# Reviewing a two-helix minibinder against a putative restriction endonuclease domain

The starting design is a 71-residue minibinder that lays two helices against its target, a putative restriction endonuclease domain-containing protein from Phyllobacteriaceae. The target sequence may cover just one domain of that protein.

Target sequence: MTALTKPKRIEVGAFLEWAASQDAGRYELVDGKVVAMSPERSRHVDMKMHAWEMLRNAVRDAGLPCFVKGDGMSVTIDEHNSRQPDVSIQCSAVDPEAMVLDEPLLVVEVVSPSSGRSDTGTKVAEYFRIPSIRHYLIIDPYGKLVVRMSRKEEHGAIETSILASGVALFDPPGFSIDVDQLLNA

Starting design: MSEEEELEELLEEMEMFQELRQQLEEQMKKFMKERGESEDDKEFVRLLRKLLKEFQEMYEEFMEELEELKR

Backbone model:
């Protein structure tokens, strides 16, 4: 078996087959190029897990038929882009054997001040190309704020808000989050 | 994808980023006024400034692509 040849722009189908065959590592596909995901600091992992716990509890408490995933699953943006959100919510059935969330409703990125990556704005465009997306949350646990971008429907206007305290409603699917608790992990 | 579909998607993304940028600026001003914090608070505003810069850069890129499609 030869090493994987590096074509100029890898397609997402080939990327997913390749990633599934790897013994270790997690990867994204960015503009047709494979990008390995780096190990994370303890604090960053804690913040991601806290966000996951808060969202999972909110969905459960609202009685919603939704699945809340931590990192590790991919979402397909288009034929040359595949991302792994820090937290994802899907309110339709999830195949237990799937590596890809096919109808994500909400995705989360937890950022840190030392992040060298400057593609946060690019991800806004990317995620909202996914028909099922209704909310994109950028959580800054150091600055103690959330930037939320939301739409009510696939082709609806996107509204931006900055959340730092109080209770925030996420509709769809109809759950609420105590922002003070979300930001005080 | 046809050139017509590319133009429509480009225009939609340009409009989206203009609206997001404007909304973010308005929300930032409101948020800072309510908290009594200055724009010099580096930790608080770092994400917001980064997003505003990225939205402006993407808008400029879209304008260049739009001009190429109009040729």
């Amino acid at each position: 078996m030869t090493a994987l040849t590096k074509p100029k722009r890898i397609e997402v189908g080939a990327f997913l087959e390749w990633a599934a065959s790897q013994d270790a590592g997690r990867y994204e596909l960015v503009d047709g190029k494979v990008v390995a995901m780096s190990p994370e600091r303890s604090r960053h992992v804690d913040m991601k897990m806290h966000a996951w716990e808060m969202l999972r509890n909110a969905v459960r408490d609202a009685g919603l038929p939704c699945f809340v995933k931590g990192d590790g699953m991919s979402v397909t943006i288009d034929e040359h882009n595949s991302r792994q959100p820090d937290v994802s919510i899907q309110c339709s059935a999830v195949d237990p054997e799937a590596m890809v969330l096919d109808e994500p409703l909400l995705v989360v990125e937890v950022v840190s001040p030392s992040s060298g990556r400057s593609d946060t704005g690019t991800k806004v465009a990317e995620y909202f190309r996914i028909p099922s997306i209704r909310h994109y949350l950028i959580i800054d646990p150091y600055g103690k704020l959330v930037v939320r971008m939301s739409r009510k429907e696939e082709h609806g206007a996107i509204e931006t808000s900055i959340l730092a305290s109080g209770v925030a409603l996420f509709d769809p699917p109809g759950f609420s989050i105590d922002v003070d608790q979300l930001l005080n992990a | 994808m046809s050139e017509e579909e590319e133009l429509e998607e480009l225009l939609e993304e340009m409009e989206m980023f203009q609206e997001l940028r404007q909304q973010l600026e308005e929300q930032m001003k409101k948020f800072m006024k309510e908290r009594g914090e200055s724009e010099d608070d580096k930790e608080f505003v770092r994400l917001l400034r980064k997003l505003l810069k990225e939205f402006q850069e993407m808008y400029e890129e879209f304008m260049e692509e739009l001009e190429e499609l109009k040729r």

All structures and binding outcomes here are predictions, with no affinity measurements behind them. Mutations are always in the binder, and residues numbered above 71 belong to the target.

Binder helix 1 follows the target's I158–I162 stretch, mostly a strand, using L20, Q23, L24, Q27 and F31. Nearer its start, M16 and F17 meet the target helix at T120–R129, and E13 forms a salt bridge with R129. Binder helix 2 sets F44, L47, L48 and L51 against a hydrophobic strand surface around target I138, L145 and V147, while E54, F55 and M58 gather around target G121.

## M28E

Binder M28, in helix 1, only grazes target I162. With glutamate in its place, the variant scores below the starting design and is set aside.

E28 keeps the same marginal contact. Elsewhere, binder Q23 and E43 lose target E159 and Y142, while F44 and L47 gain K144 and L145. A charge beside hydrophobic I162 may be unfavorable, but these mixed changes give no clear cause.

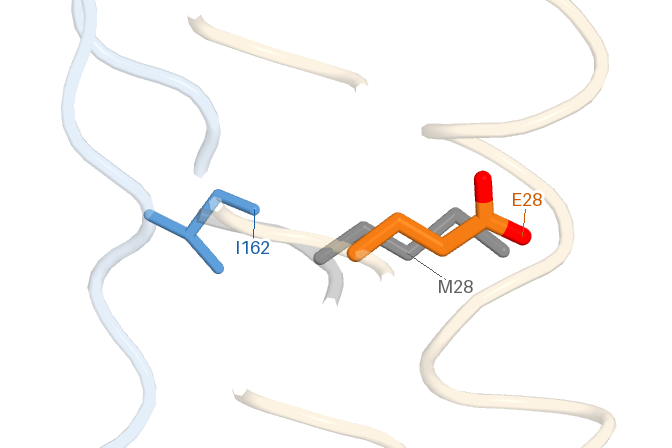
M28E beside target I162, with the old side chain in gray, the new one in orange and target residues in blue. Each close-up shows one of several predicted models, with close polar atoms joined by dashes; the description keeps to bonds found in a majority of the models.

## L24F, L48S and F55L

Binder L24 rests on target T160 and I162, L48 on L145 and I162, and F55 on G121, V124 and M149. Mutated at all three, the variant scores far below the starting design, which stays in place.

The binder can no longer be placed reliably, so its new contacts are unknown. Crowding at position 24 and lost hydrophobic bulk at 48 and 55 are plausible causes that cannot be separated here.

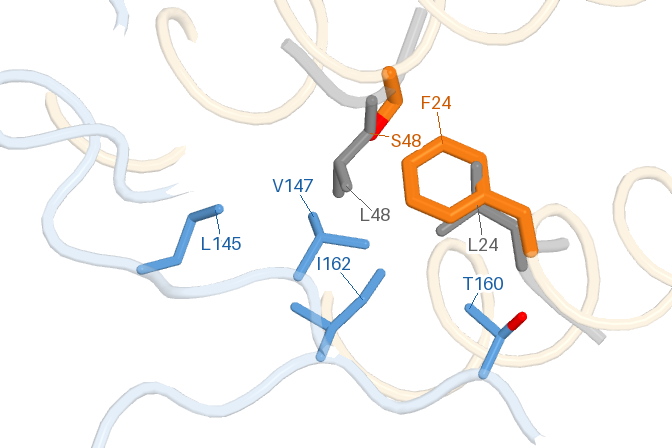
L24F and L48S with target L145, V147, T160 and I162.

## L24T, Q27Y and M58N

Binder L24 and Q27 lie along target T160–I162, while M58 touches G121 and T122. This combination is predicted to bind more weakly than the starting design and is dropped.

The binder adopts a different pose. T24 hydrogen-bonds to the backbone of target G121, Y27 lies against A125 and E126 and hydrogen-bonds to R129, and N58 has no lasting partner. Positions 24 and 27 have left the strand for the target helix, and their new contacts seem not to repay the loss of the original fit.

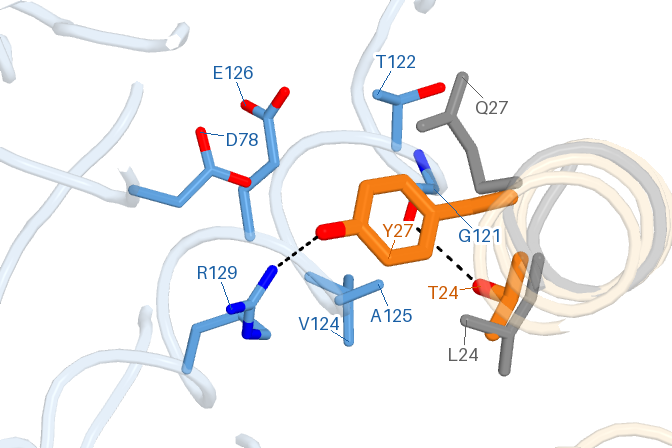
Q27Y and L24T near target G121, A125, E126 and R129, with the old binder laid onto the new pose.

## F55T

The ring of binder F55 spans target G121, V124 and M149. Threonine here scores below the starting design, so phenylalanine stays.

T55 only just reaches V124. Binder L20 and L24 also lose target I158 and I162, although other contacts form. A short, partly polar side chain probably leaves the space between the target's helix and strand poorly filled.

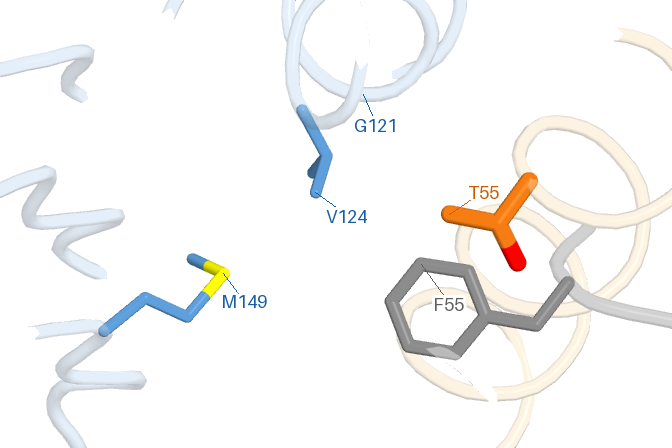
F55T with target G121, V124 and M149.

## K50R

Binder K50 leans against S118 in a target loop. Swapping it for arginine leaves predicted binding about where it started, and the mutation is not kept.

R50 makes no persistent contact with the target, which suggests that touching S118 contributes little in this pose.

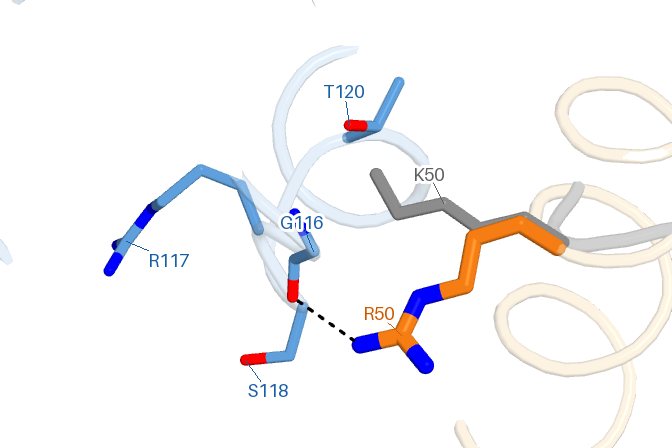
K50R beside target G116, R117, S118 and T120.

## M58T

Binder M58 covers target G121 and T122. The threonine variant scores level with the starting design, and methionine remains.

T58 merely brushes T122, while binder L47 gains target L145. A long side chain at position 58 appears dispensable here.

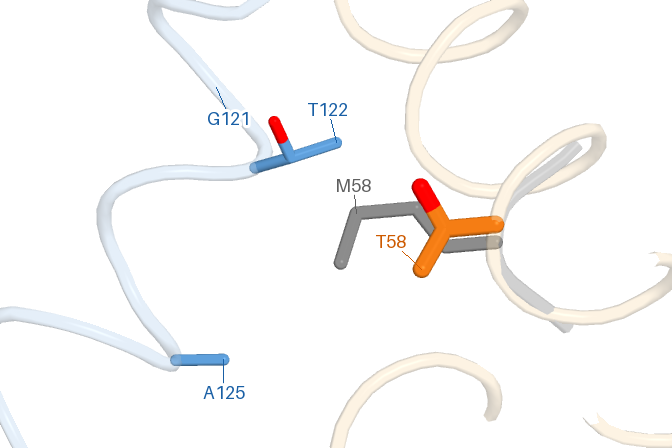
M58T with target G121, T122 and A125.

## L47I

Binder L47 sits against target I138, D140 and V147. Isoleucine makes no clear difference relative to the starting design and is not adopted.

I47 retains D140 and trades I138 and V147 for L145. One hydrophobic arrangement probably substitutes for another.

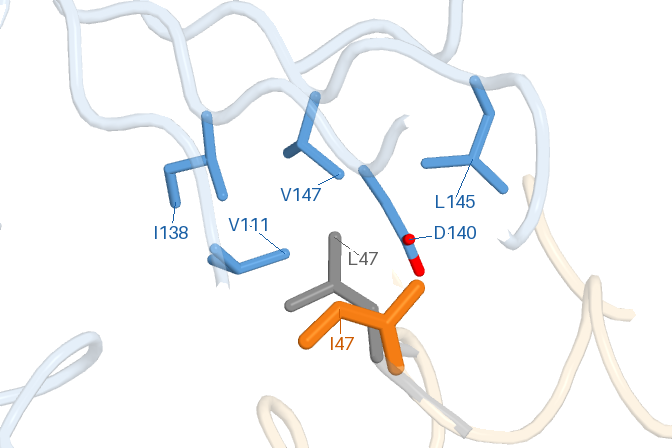
L47I among target V111, I138, D140, L145 and V147.

## E13N

Binder E13 makes the salt bridge with target R129, and asparagine is shorter and uncharged. The variant is predicted to bind more tightly than the starting design and becomes the best design so far.

N13 has no stable target contact. Farther along, binder F17 gains target G121 and Q27 hydrogen-bonds to the backbone of T160 and I162, while F55 loses V124 and M149. Releasing the salt bridge may let helix 1 settle better along the strand. Exposed charge pairs often contribute little, because water already solvates both partners well.

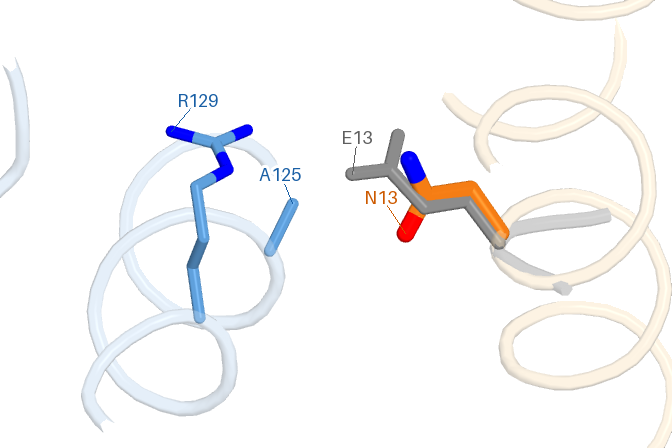
E13N with target A125 and R129.

## Q27A, L51M and E54Q

With E13N in place, binder Q27 hydrogen-bonds to the backbone of target T160 and I162, and L51 contacts T120, I138 and V147. E54 hydrogen-bonds to S118 and to the backbone of T120 and G121. The triple variant scores above the best design so far, and all three mutations are carried forward with E13N.

The pose shifts. A27 fits against target T160 and I162, M51 touches T120, G121 and I138, and Q54 hydrogen-bonds to the backbone of S118, G121 and T122. Binder N13 and M16 gain target R129, and M16 also reaches F128, while F17 loses G121 and V124.

Alanine may allow a closer approach to the strand, and flexible methionine may accommodate the move. Glutamine can both donate and accept hydrogen bonds, which could suit the backbone where the target's loop becomes a helix. No single mutation can be credited.

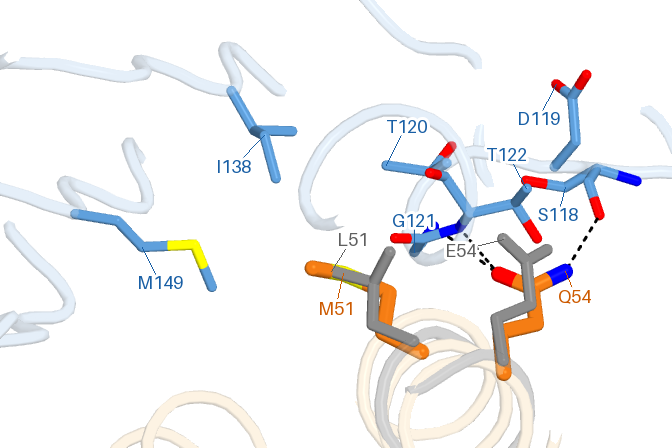
E54Q and L51M near target S118–T122, I138 and M149, with the old binder laid onto the new pose.

## Q23T

Binder Q23 now touches target I158 and hydrogen-bonds to the backbone of T160. Threonine scores about the same as the best design so far and is not retained.

T23 bonds to the backbone of both residues and to the T160 side chain, and binder L20 gains target M149. The added hydrogen bonds may only replace those the same groups would make with water.

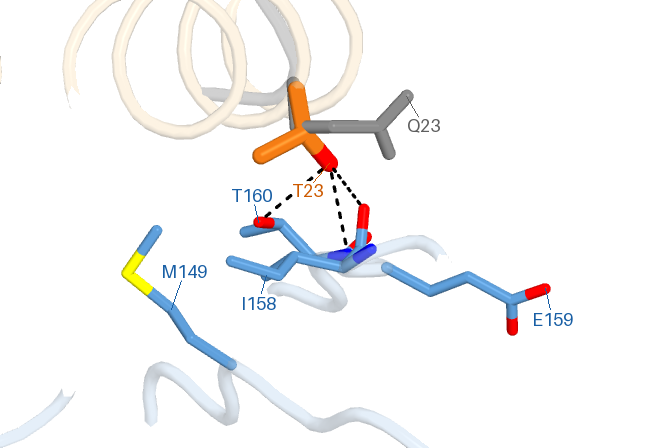
Q23T with target M149, I158, E159 and T160.

## M16K, D41E and F55L

Binder M16 lies against target F128, R129 and I158, D41 skims L145, and F55 contacts G121, V124, A125 and M149. Predicted binding is far weaker than for the best design so far, and the mutations are discarded.

No dependable pose emerges. Lysine would bring positive charge beside R129 and a hydrophobic patch, and leucine would fill less space than F55. Either could hurt. F55L also appears in the earlier variant that could not be placed, but neither case isolates it.

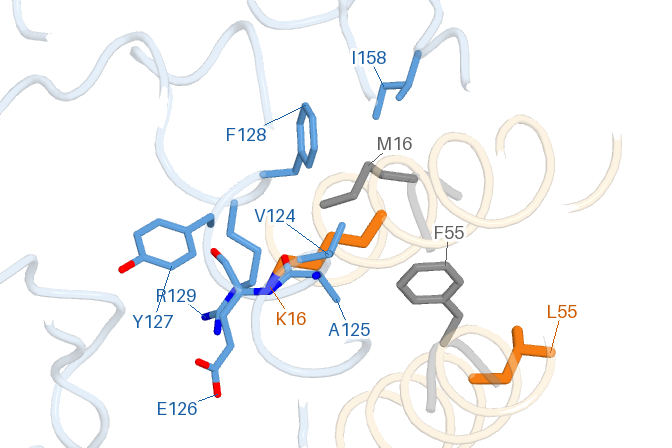
F55L and M16K near target V124–R129 and I158, with the variant laid onto the earlier design's pose.

## M16L

Here binder M16 alone changes, at its site against target F128, R129 and I158. Leucine scores on a par with the best design so far, which keeps methionine.

L16 holds F128 and R129 but loses I158, while binder M58 gains target T122. Another hydrophobic side chain of similar size seems sufficient for this patch.

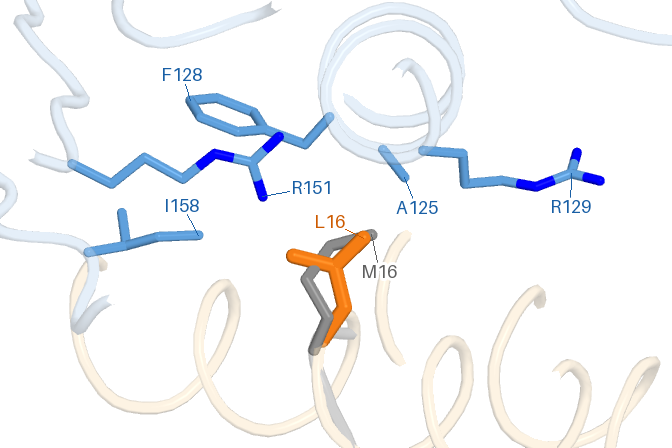
M16L with target A125, F128, R129, R151 and I158.

## E19N, Q23T and E43F

Binder E19 touches target A157 and I158 and hydrogen-bonds to the I158 backbone. Q23 bonds to the T160 backbone, and E43 rests on P113 and S114. Together the mutations leave predicted binding essentially unchanged, so the best design so far stands.

N19 preserves the backbone bond, T23 again bonds to target I158 and T160, and F43 spreads over V111, S112, P113 and D140. Binder L47 loses P113, so the ring may partly take over existing packing. Gains and losses among the mutations could also cancel.

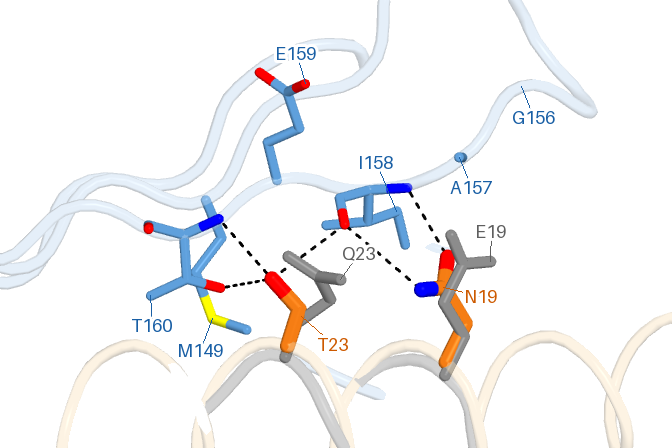
Q23T and E19N with target M149 and G156–T160.

## F44W, K50N and Q54D

Binder F44 nestles among target D140, L145, V147 and I162. K50 hydrogen-bonds to the backbone of S118, and Q54 to that of S118, G121 and T122. This variant scores far below the best design so far and goes no further.

W44 reaches only target G143 and L145, and N50 disengages. D54 bonds to the backbone of T120 and G121 and puts a negative charge next to D119. An oversized ring, lost bonds to S118 and charge repulsion could each contribute.

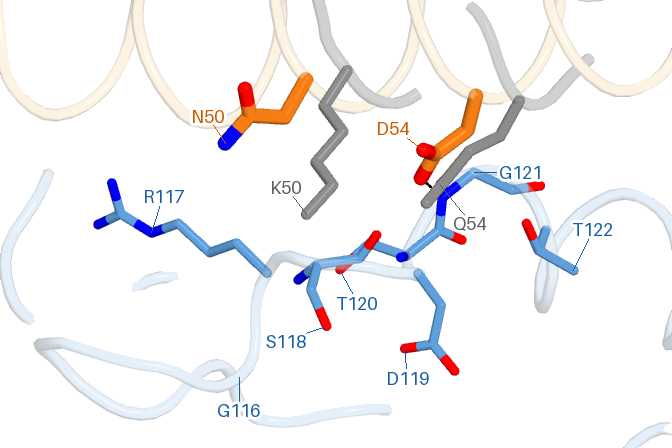
Q54D and K50N along target G116–T122.

## F44L

This variant changes only binder F44, the ring against target D140, L145, V147 and I162. It is predicted to bind far more weakly than the best design so far, and phenylalanine is retained.

L44 keeps only L145. Binder M16, L20 and L47 also lose target I158, F128 and P113, respectively. Phenylalanine probably spans this surface in a way that seats both helices. Tryptophan also misses V147 and I162 in the preceding variant, suggesting that shape matters as well as hydrophobicity.

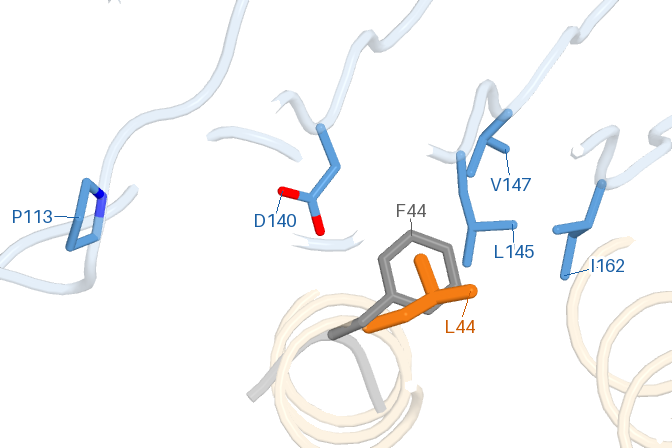
F44L with target P113, D140, L145, V147 and I162.

## M16L, Q23T and E64R

Binder M16 contacts target F128, R129 and I158, Q23 meets I158 and T160, and E64 has no regular target partner. The combination scores about even with the best design so far and does not replace it.

L16 and T23 repeat the contacts they make as single mutations, and R64 stays off the interface. Binder M58 gains target T122, while E19 and F55 lose A157 and M149. These changes appear to redistribute contacts without net benefit.

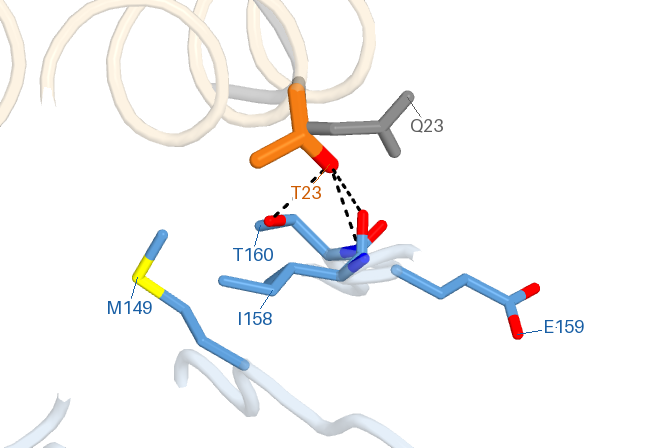
Q23T in the combined variant, with target M149, I158, E159 and T160.

## The design with E13N, Q27A, L51M and E54Q

The best design overall carries these four mutations. It scores far above the starting design, and its interface is predicted with confidence.

Final design: MSEEEELEELLENMEMFQELRQQLEEAMKKFMKERGESEDDKEFVRLLRKMLKQFQEMYEEFMEELEELKR

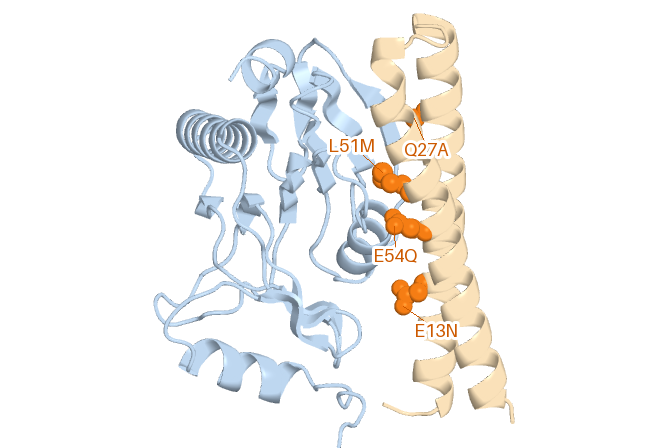
The whole final complex, with the target in pale blue, the binder in pale orange and the side chains that differ from the start as orange spheres.

## What this target wants from a binder

The predictions favor phenylalanine at two positions on binder helix 2: F44 against target L145, V147 and I162, and F55 between the G121–A125 helix surface and M149. On their own, leucine at 44 is very costly and threonine at 55 is a clear loss. On helix 1, methionine or leucine at position 16 suits the patch at target F128 and R129.

The favored polar contacts mostly go to the target's backbone, from binder E19 and Q23 to I158 and T160, and from K50 and Q54 to the S118–T122 segment. Neutral asparagine is preferred to the salt-bridging glutamate at position 13. Small A27, flexible M51 and the amide of Q54 are supported as a set. Extra hydrogen bonds at position 23 bring no predicted gain, and L47I, K50R and M58T are each tolerated in the starting pose.

The predictions argue against shrinking either phenylalanine or placing glutamate at position 28, beside target I162. Lysine at 16, serine at 48, tryptophan at 44 and aspartate at 54 also warrant caution, although each appears only alongside other mutations.